Q: What chemical problem does this site pose?

A: The target, a YbjN domain-containing protein from an unclassified Sphingomonas, presents a face built largely of strands, with backbone groups and tyrosines among charged residues. A binder must cover it while replacing hydrogen bonds to water. Every structure and binding effect here is a computed prediction, not a measurement.

Q: The target sequence is MSWFRITAMAAVATACALPAAAQTINVRDPELVAELLRKEGYQAKVDEKKEGEDPVITSAAAGSTFGIYFYNCEKGKNCQSVQFYAGFQKPKMDLARANAWNRDKRFGRAYIDKDGDAALEMDVNVEPGGMPRELFADSLNIWSDLIGEFRTRVYAAE

The starting minibinder, our first baseline, is QFVFDDSVDLEEVLESEDAFEEYMEEQAERGDEDGKAFLAGNPEEIQEMYENFLLVMKRKKER

Modelled complex:
Amino acid sequence: MSWFRITAMAAVATACALPAAAQTINVRDPELVAELLRKEGYQAKVDEKKEGEDPVITSAAAGSTFGIYFYNCEKGKNCQSVQFYAGFQKPKMDLARANAWNRDKRFGRAYIDKDGDAALEMDVNVEPGGMPRELFADSLNIWSDLIGEFRTRVYAAE
Amino acid sequence: QFVFDDSVDLEEVLESEDAFEEYMEEQAERGDEDGKAFLAGNPEEIQEMYENFLLVMKRKKER
């Protein structure tokens, strides 16, 4: 009877492999974020051609090009936050309709900029420690839905 | 990757709407599935994506 207890204790040691399967991606690193975008089915180009500048990833969702702007990086890595941005020229949306978006929608904010272009933004704080891969992937899904709905409202007659 | 290849000079590709469309047509002719899917849209969708792209690059410069 005592030999079965020893065998059972040895089988419990296999649980130690589970923590290595946790997919914590350092989304503070722009190249890892671009890789995650590609795995989730988005295009991604990292633009960091000037030394010391915070990177931008260019991508597309819902038929619109957008950018992911990294902020407060250390030589292009270990960034503190990211901002999703999409801009739309020649909007039919005025200030009142942009304000209505901000009243009615969560996660993203809208405005008409000084050049008359419509903008949608979503900020994500990734400090300290970054964020789980699946949480970032969910943020991408939220952004994709927002950008599609926003484009529709931007060009709707009323 | 057609528009998003690291070797691509975005200033040249975004020089005009015609340059952008020509680049996308070249990617589709090479069998790039993203280029083909992109050009399957109508001309107004191509113009809109070009305009979005210009605003992304403008924001990068002004940041």

Binder Leu10 rests on target Lys45, and binder Leu55 on target Gly87, Phe88, Gln89 and Asp117. Is predicted binding worse after L10V+L55I?

A: Yes, far worse, with no reliable pose. Both substitutions add branching near the backbone, which may suit these helices poorly.

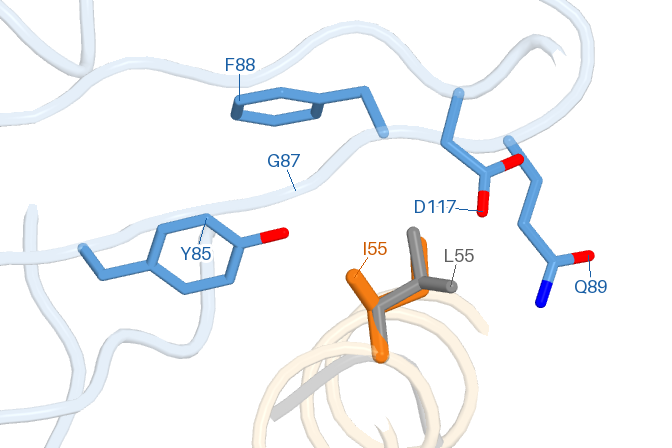
L55I beside target Gly87, Phe88 and Gln89, with old side chains gray, new ones orange and target residues blue. The close-ups each come from a single predicted structure, whose polar contacts are dashed; the text follows the consensus of the predictions, so the two can differ.

Q: Is D6A+E48P+M49F expected to increase affinity? Binder Asp6 grazes the target, Glu48 pairs with target Arg151, and Met49's backbone bonds to target Thr65.

A: No, a large decrease is expected, and the pose is uncertain. Proline removes a charge and may distort the third helix.

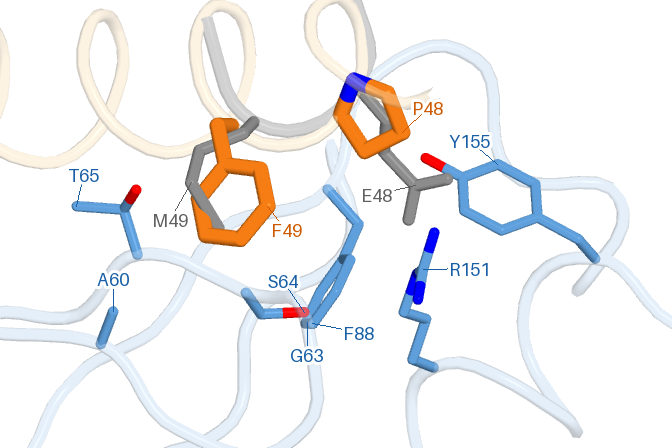
M49F and E48P near target Thr65 and Arg151.

Q: Binder Arg30 has no steady contact, Asp34 bonds to target Gln43, and Arg59 reaches target Tyr69, Gln83, Tyr85, Tyr111 and Glu121. Does R30M+D34P+R59K weaken predicted binding?

A: No, it strengthens it, becoming the baseline. The pose shifts. Lys59 keeps all those partners except Tyr111, while Met30 and Pro34 make no lasting contact. The contacts don't explain the gain.

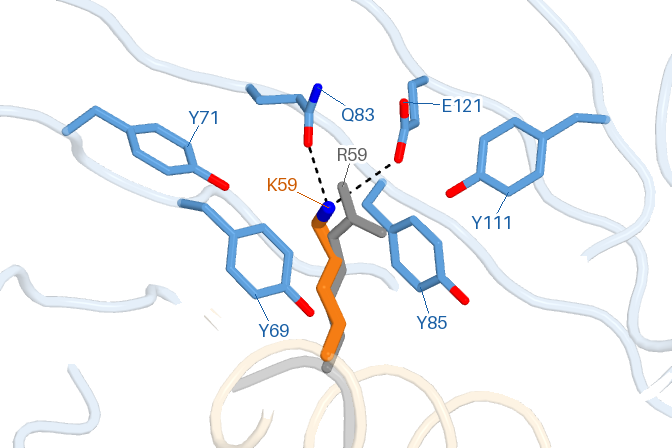
R59K among target Tyr69, Gln83, Tyr85 and Glu121.

Q: Binder Asp5 and Met49 bond through their backbones to target Lys45 and Thr65, respectively, and Phe53 covers target Thr58 and Thr65. Is modelled binding worse after D5A+M49T+F53S?

A: Yes, much worse, in a different pose. Ala5 loses contact, Thr49 moves to target Arg151, and Ser53 bonds to Thr65. Smaller polar side chains probably bury too little surface.

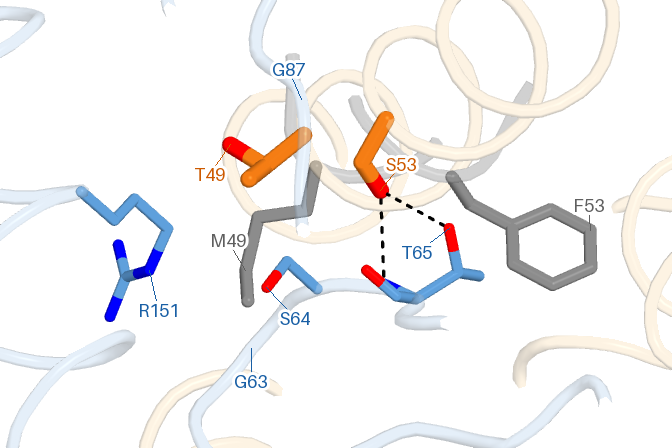
M49T and F53S near target Thr65 and Arg151, with the old binder overlaid on the new pose.

Q: Is Y23F+Q27G+V56I expected to raise affinity? Binder Tyr23 brushes target Lys45, Gln27 meets target Gln43, and Val56 covers target Phe66, Gly67 and Tyr85.

A: Yes, an increase is expected, and all three are kept. Gly27 gives up most contact, but Phe23 spreads across target Gln43, Lys45 and Thr58 through Ala60, and Ile56 adds target Thr65. Broader nonpolar packing plausibly helps.

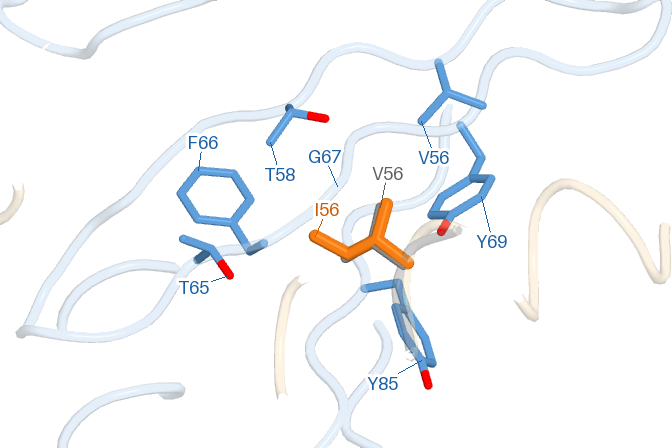
V56I over target Thr65, Phe66, Gly67 and Tyr85.

Q: Binder Pro34 now rests on target Ala60. Does F23Y+P34Q+I56V, which also reverses two of those substitutions, weaken predicted binding?

A: Yes, it does. Tyr23 gains hydrogen bonds, but Ala60 goes uncovered and Val56 loses target Thr65 and Tyr85. The bonds apparently cannot repay the lost packing.

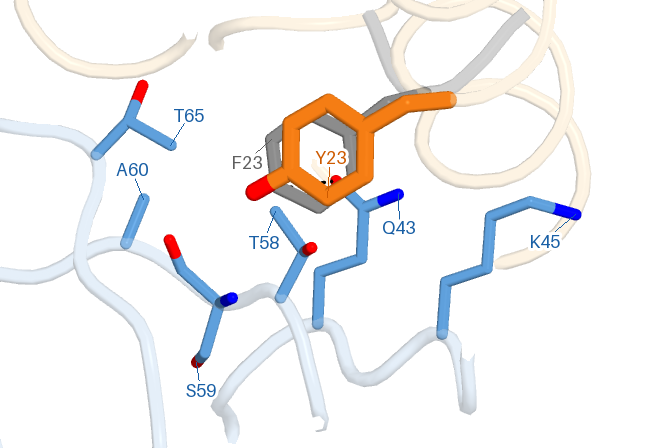
F23Y beside target Gln43, Lys45 and Ser59.

Q: Binder Asp32 grazes target Gln43, Met57 grazes target Thr58, and Phe53 sits on Thr58. Is modelled binding worse after D32T+F53Y+M57K?

A: No, it is better, making this the baseline. Tyr53 keeps the ring's contacts and Lys57 has no steady partner. Thr32 packs and hydrogen-bonds with Gln43, a possible source of the gain.

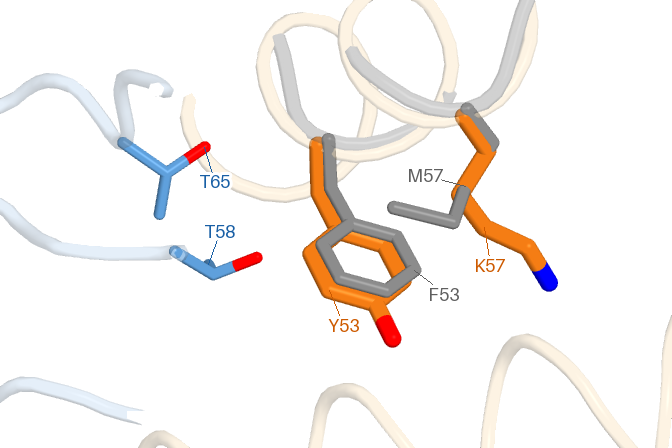
F53Y and M57K near target Thr58 and Thr65.

Q: Binder Glu51 pairs with target Lys90, Asn52 bonds to the backbone of target Thr65 and Gly87, and Arg63 to that of target Asp54 and Phe70. Should E51A+N52E+R63I increase affinity?

A: No, a large drop is expected. The pose shifts and all those interactions disappear. Unlike asparagine, glutamate cannot donate side-chain hydrogen bonds, which may contribute.

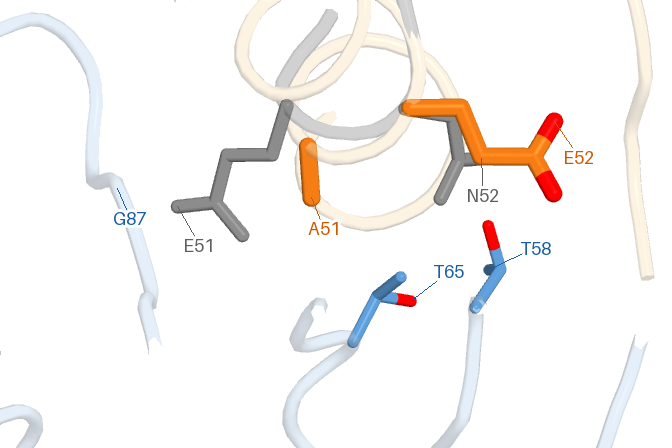
N52E and E51A near target Thr65 and Gly87, with the old binder overlaid on the new pose.

Q: Binder Glu51 also touches target Gln89, and Arg63 lies against target Tyr69 and Tyr71. Does E51W+R63Y weaken predicted binding?

A: Yes, greatly. Both rings pack, and Tyr63 retains the backbone bonds, but the Lys90 salt bridge goes. Charge may matter more than bulk here.

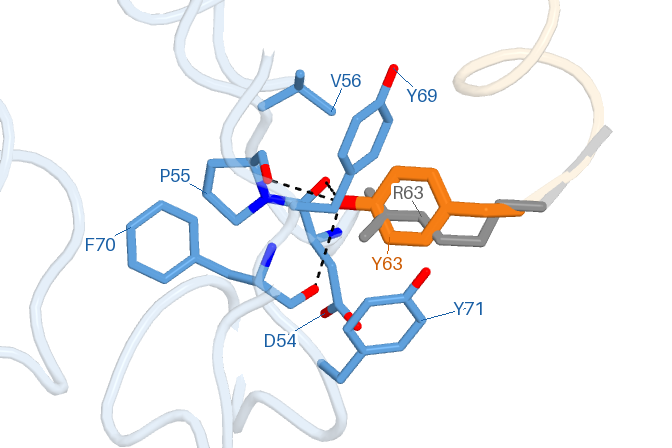
R63Y beside target Asp54, Tyr69 and Tyr71.

Q: Binder Glu48 pairs with target Arg151, Tyr53 covers target Thr58, and Ile56 spans target Thr65 to Gly67. Is modelled binding worse after E48Q+Y53G+I56M?

A: Yes, far worse. The pose shifts, Gln48 loses contact and Gly53 leaves Thr58, though Met56 still packs. Glycine may also loosen the helix.

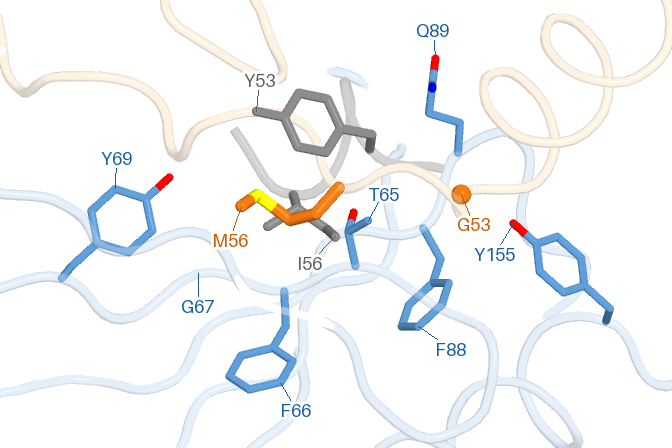
I56M and Y53G near target Thr65 and Phe66, with the old binder overlaid on the new pose.

Q: Is E48D+E51I+R63A expected to increase affinity? These binder positions face target Arg151, Lys90 and Asp54, respectively.

A: No, a steep decrease is expected. Asp48 keeps its salt bridge, but Ile51 cannot form one, Ala63 loses contact, and binder Phe23 leaves target Gln43 and Lys45. The losses probably add up.

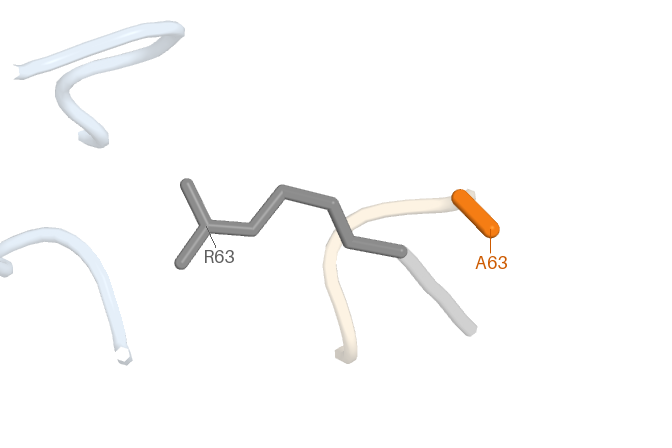
R63A, with the old binder overlaid on the new pose and no target residue near enough to draw.

Q: Binder Phe20 skims target Thr65, Ile56 packs there, and Glu51 pairs with target Lys90. Does F20N+E51R+I56V weaken predicted binding?

A: Yes, it weakens it. Asn20 and Val56 miss Thr65, and Arg51 keeps only target Gln89. Reversing the charge near Lys90 is a likely cost.

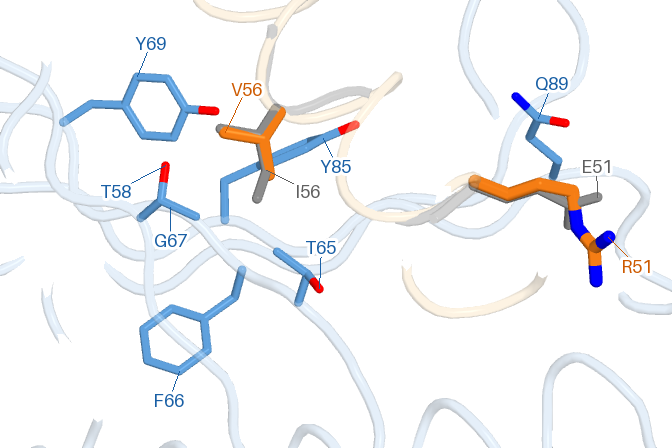
I56V and E51R near target Thr65, Gly67 and Gln89.

Q: Binder Thr32 bonds to target Gln43, Pro34 meets target Ala60, and Leu55 lies across target Tyr85, Gly87 and Phe88. Is modelled binding worse after T32N+P34A+L55Y?

A: Yes, it is worse. Asn32 and Ala34 keep those partners. Tyr55 bonds to target Asp117 but loses Tyr85 and Phe88, suggesting leucine fits better.

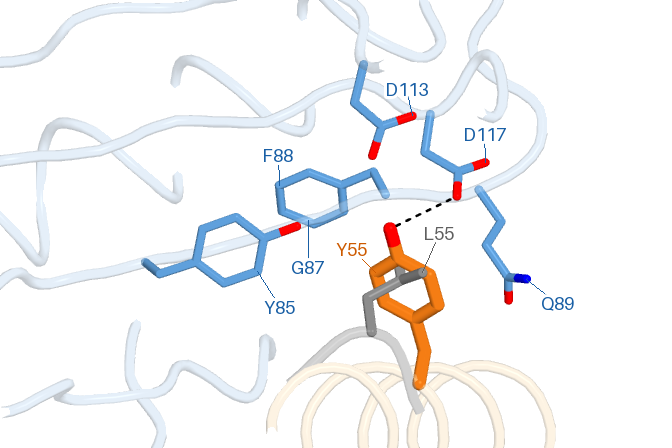
L55Y among target Tyr85, Phe88 and Asp117.

Q: Should T32S+P34F+E51D increase affinity, given those binder positions' contacts with target Gln43, Ala60 and Lys90?

A: No, a large decrease is expected. Ser32 and Phe34 hold their contacts, but Asp51 loses the salt bridge. It may be too short to reach Lys90.

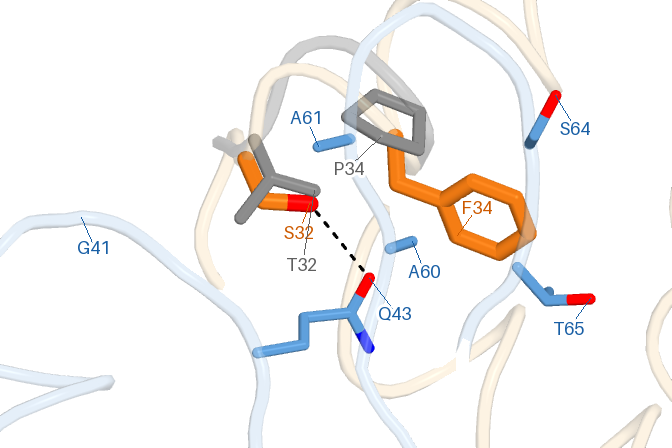
P34F and T32S beside target Ala60 and Gln43.

Q: Binder Thr32 holds target Gln43, Leu54 grazes target Gln89, and Arg63 grips the backbone of target Asp54 and Phe70. Does T32R+L54Y+R63G weaken predicted binding?

A: Yes, considerably. The pose shifts, Arg32 and Tyr54 make only glancing contact, and Gly63 none that lasts. Hydrogen bonds lost at both ends of the site probably matter.

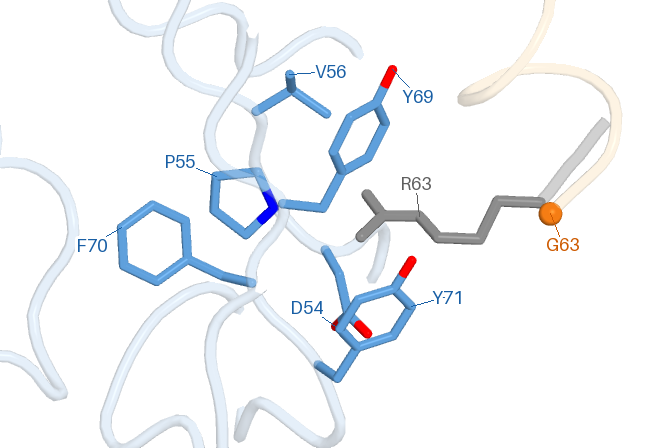
R63G near target Asp54, Phe70 and Tyr71.

Q: Binder Met30 lies on target Gln43, Tyr53 on target Thr58, and Leu55 around target Gly87. Is modelled binding worse after M30F+Y53I+L55F?

A: Yes, far worse, and no dependable pose emerges. All three replacements are hydrophobic, so shape may be the problem.

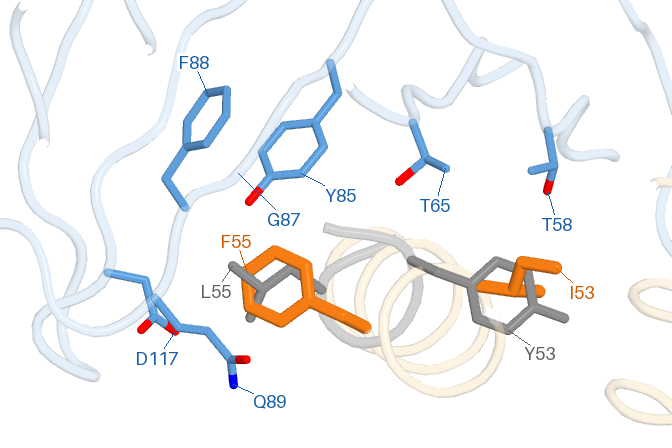
L55F and Y53I near target Gly87, Phe88 and Thr58.

Q: Binder Asp5 has no steady partner, while Lys60 touches target Val56 and bonds to the backbone of target Glu48. Is D5R+K60A expected to increase affinity?

A: Yes, an increase is expected, and both are kept. Ala60 makes little contact, but Arg5 forms a salt bridge with target Asp117. That pairing may help, though neither substitution appears alone.

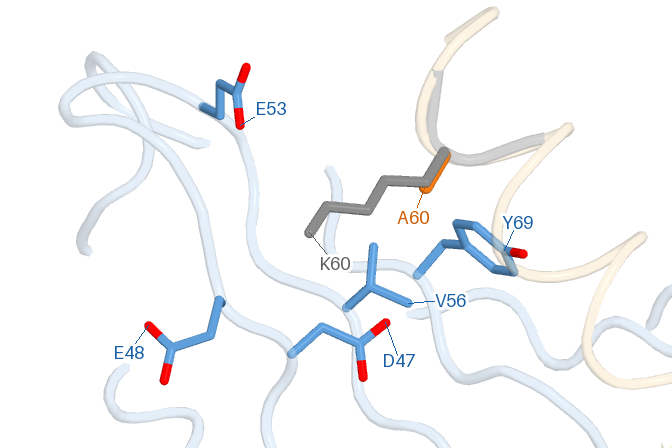
K60A near target Glu48, Val56 and Tyr69.

Q: Which design is best overall?

A: That last variant, predicted to bind far better than the start, with a confidently modelled interface. It carries D5R+Y23F+Q27G+R30M+D32T+D34P+F53Y+V56I+M57K+R59K+K60A.

Its sequence is QFVFRDSVDLEEVLESEDAFEEFMEEGAEMGTEPGKAFLAGNPEEIQEMYENYLLIKKKAKER

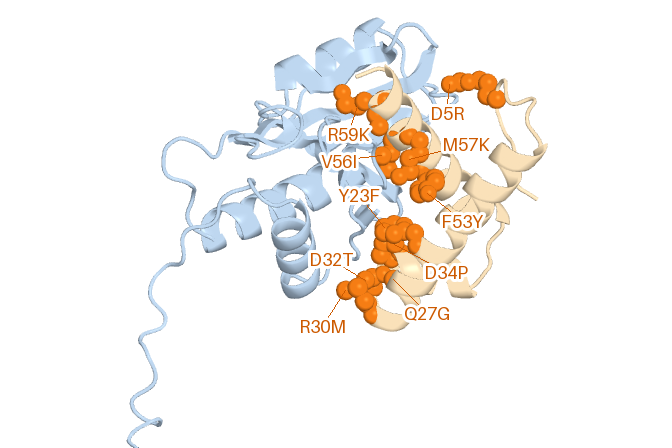
The final complex, with the target pale blue, the binder pale orange and changed side chains as orange spheres.

Q: What does this target want from a binder?

A: The predictions favor a third helix that packs closely on the strands: binder Tyr53 on target Thr58, Leu55 around target Gly87 and Ile56 over target Thr65 to Gly67. Binder Met49 and Asn52 add hydrogen bonds around Thr65. Alongside, binder Phe23, Met30 and Thr32 surround target Gln43, and Pro34 covers target Ala60.

They also favor matched charges around that patch: binder Glu48 and Glu51 for target Arg151 and Lys90, and binder Arg5, Lys57, Lys58 and Lys59 for target Asp117, Asp47, Asp115 and Glu121, respectively. Binder Arg63 bonds to target backbone and packs against tyrosines.

In the binder, they disfavor replacing Glu51, Leu55 or Arg63, losing the ring at 53, shrinking Ile56, and putting proline or glycine in the third helix. Since substitutions always come in groups, each single-position preference remains an inference.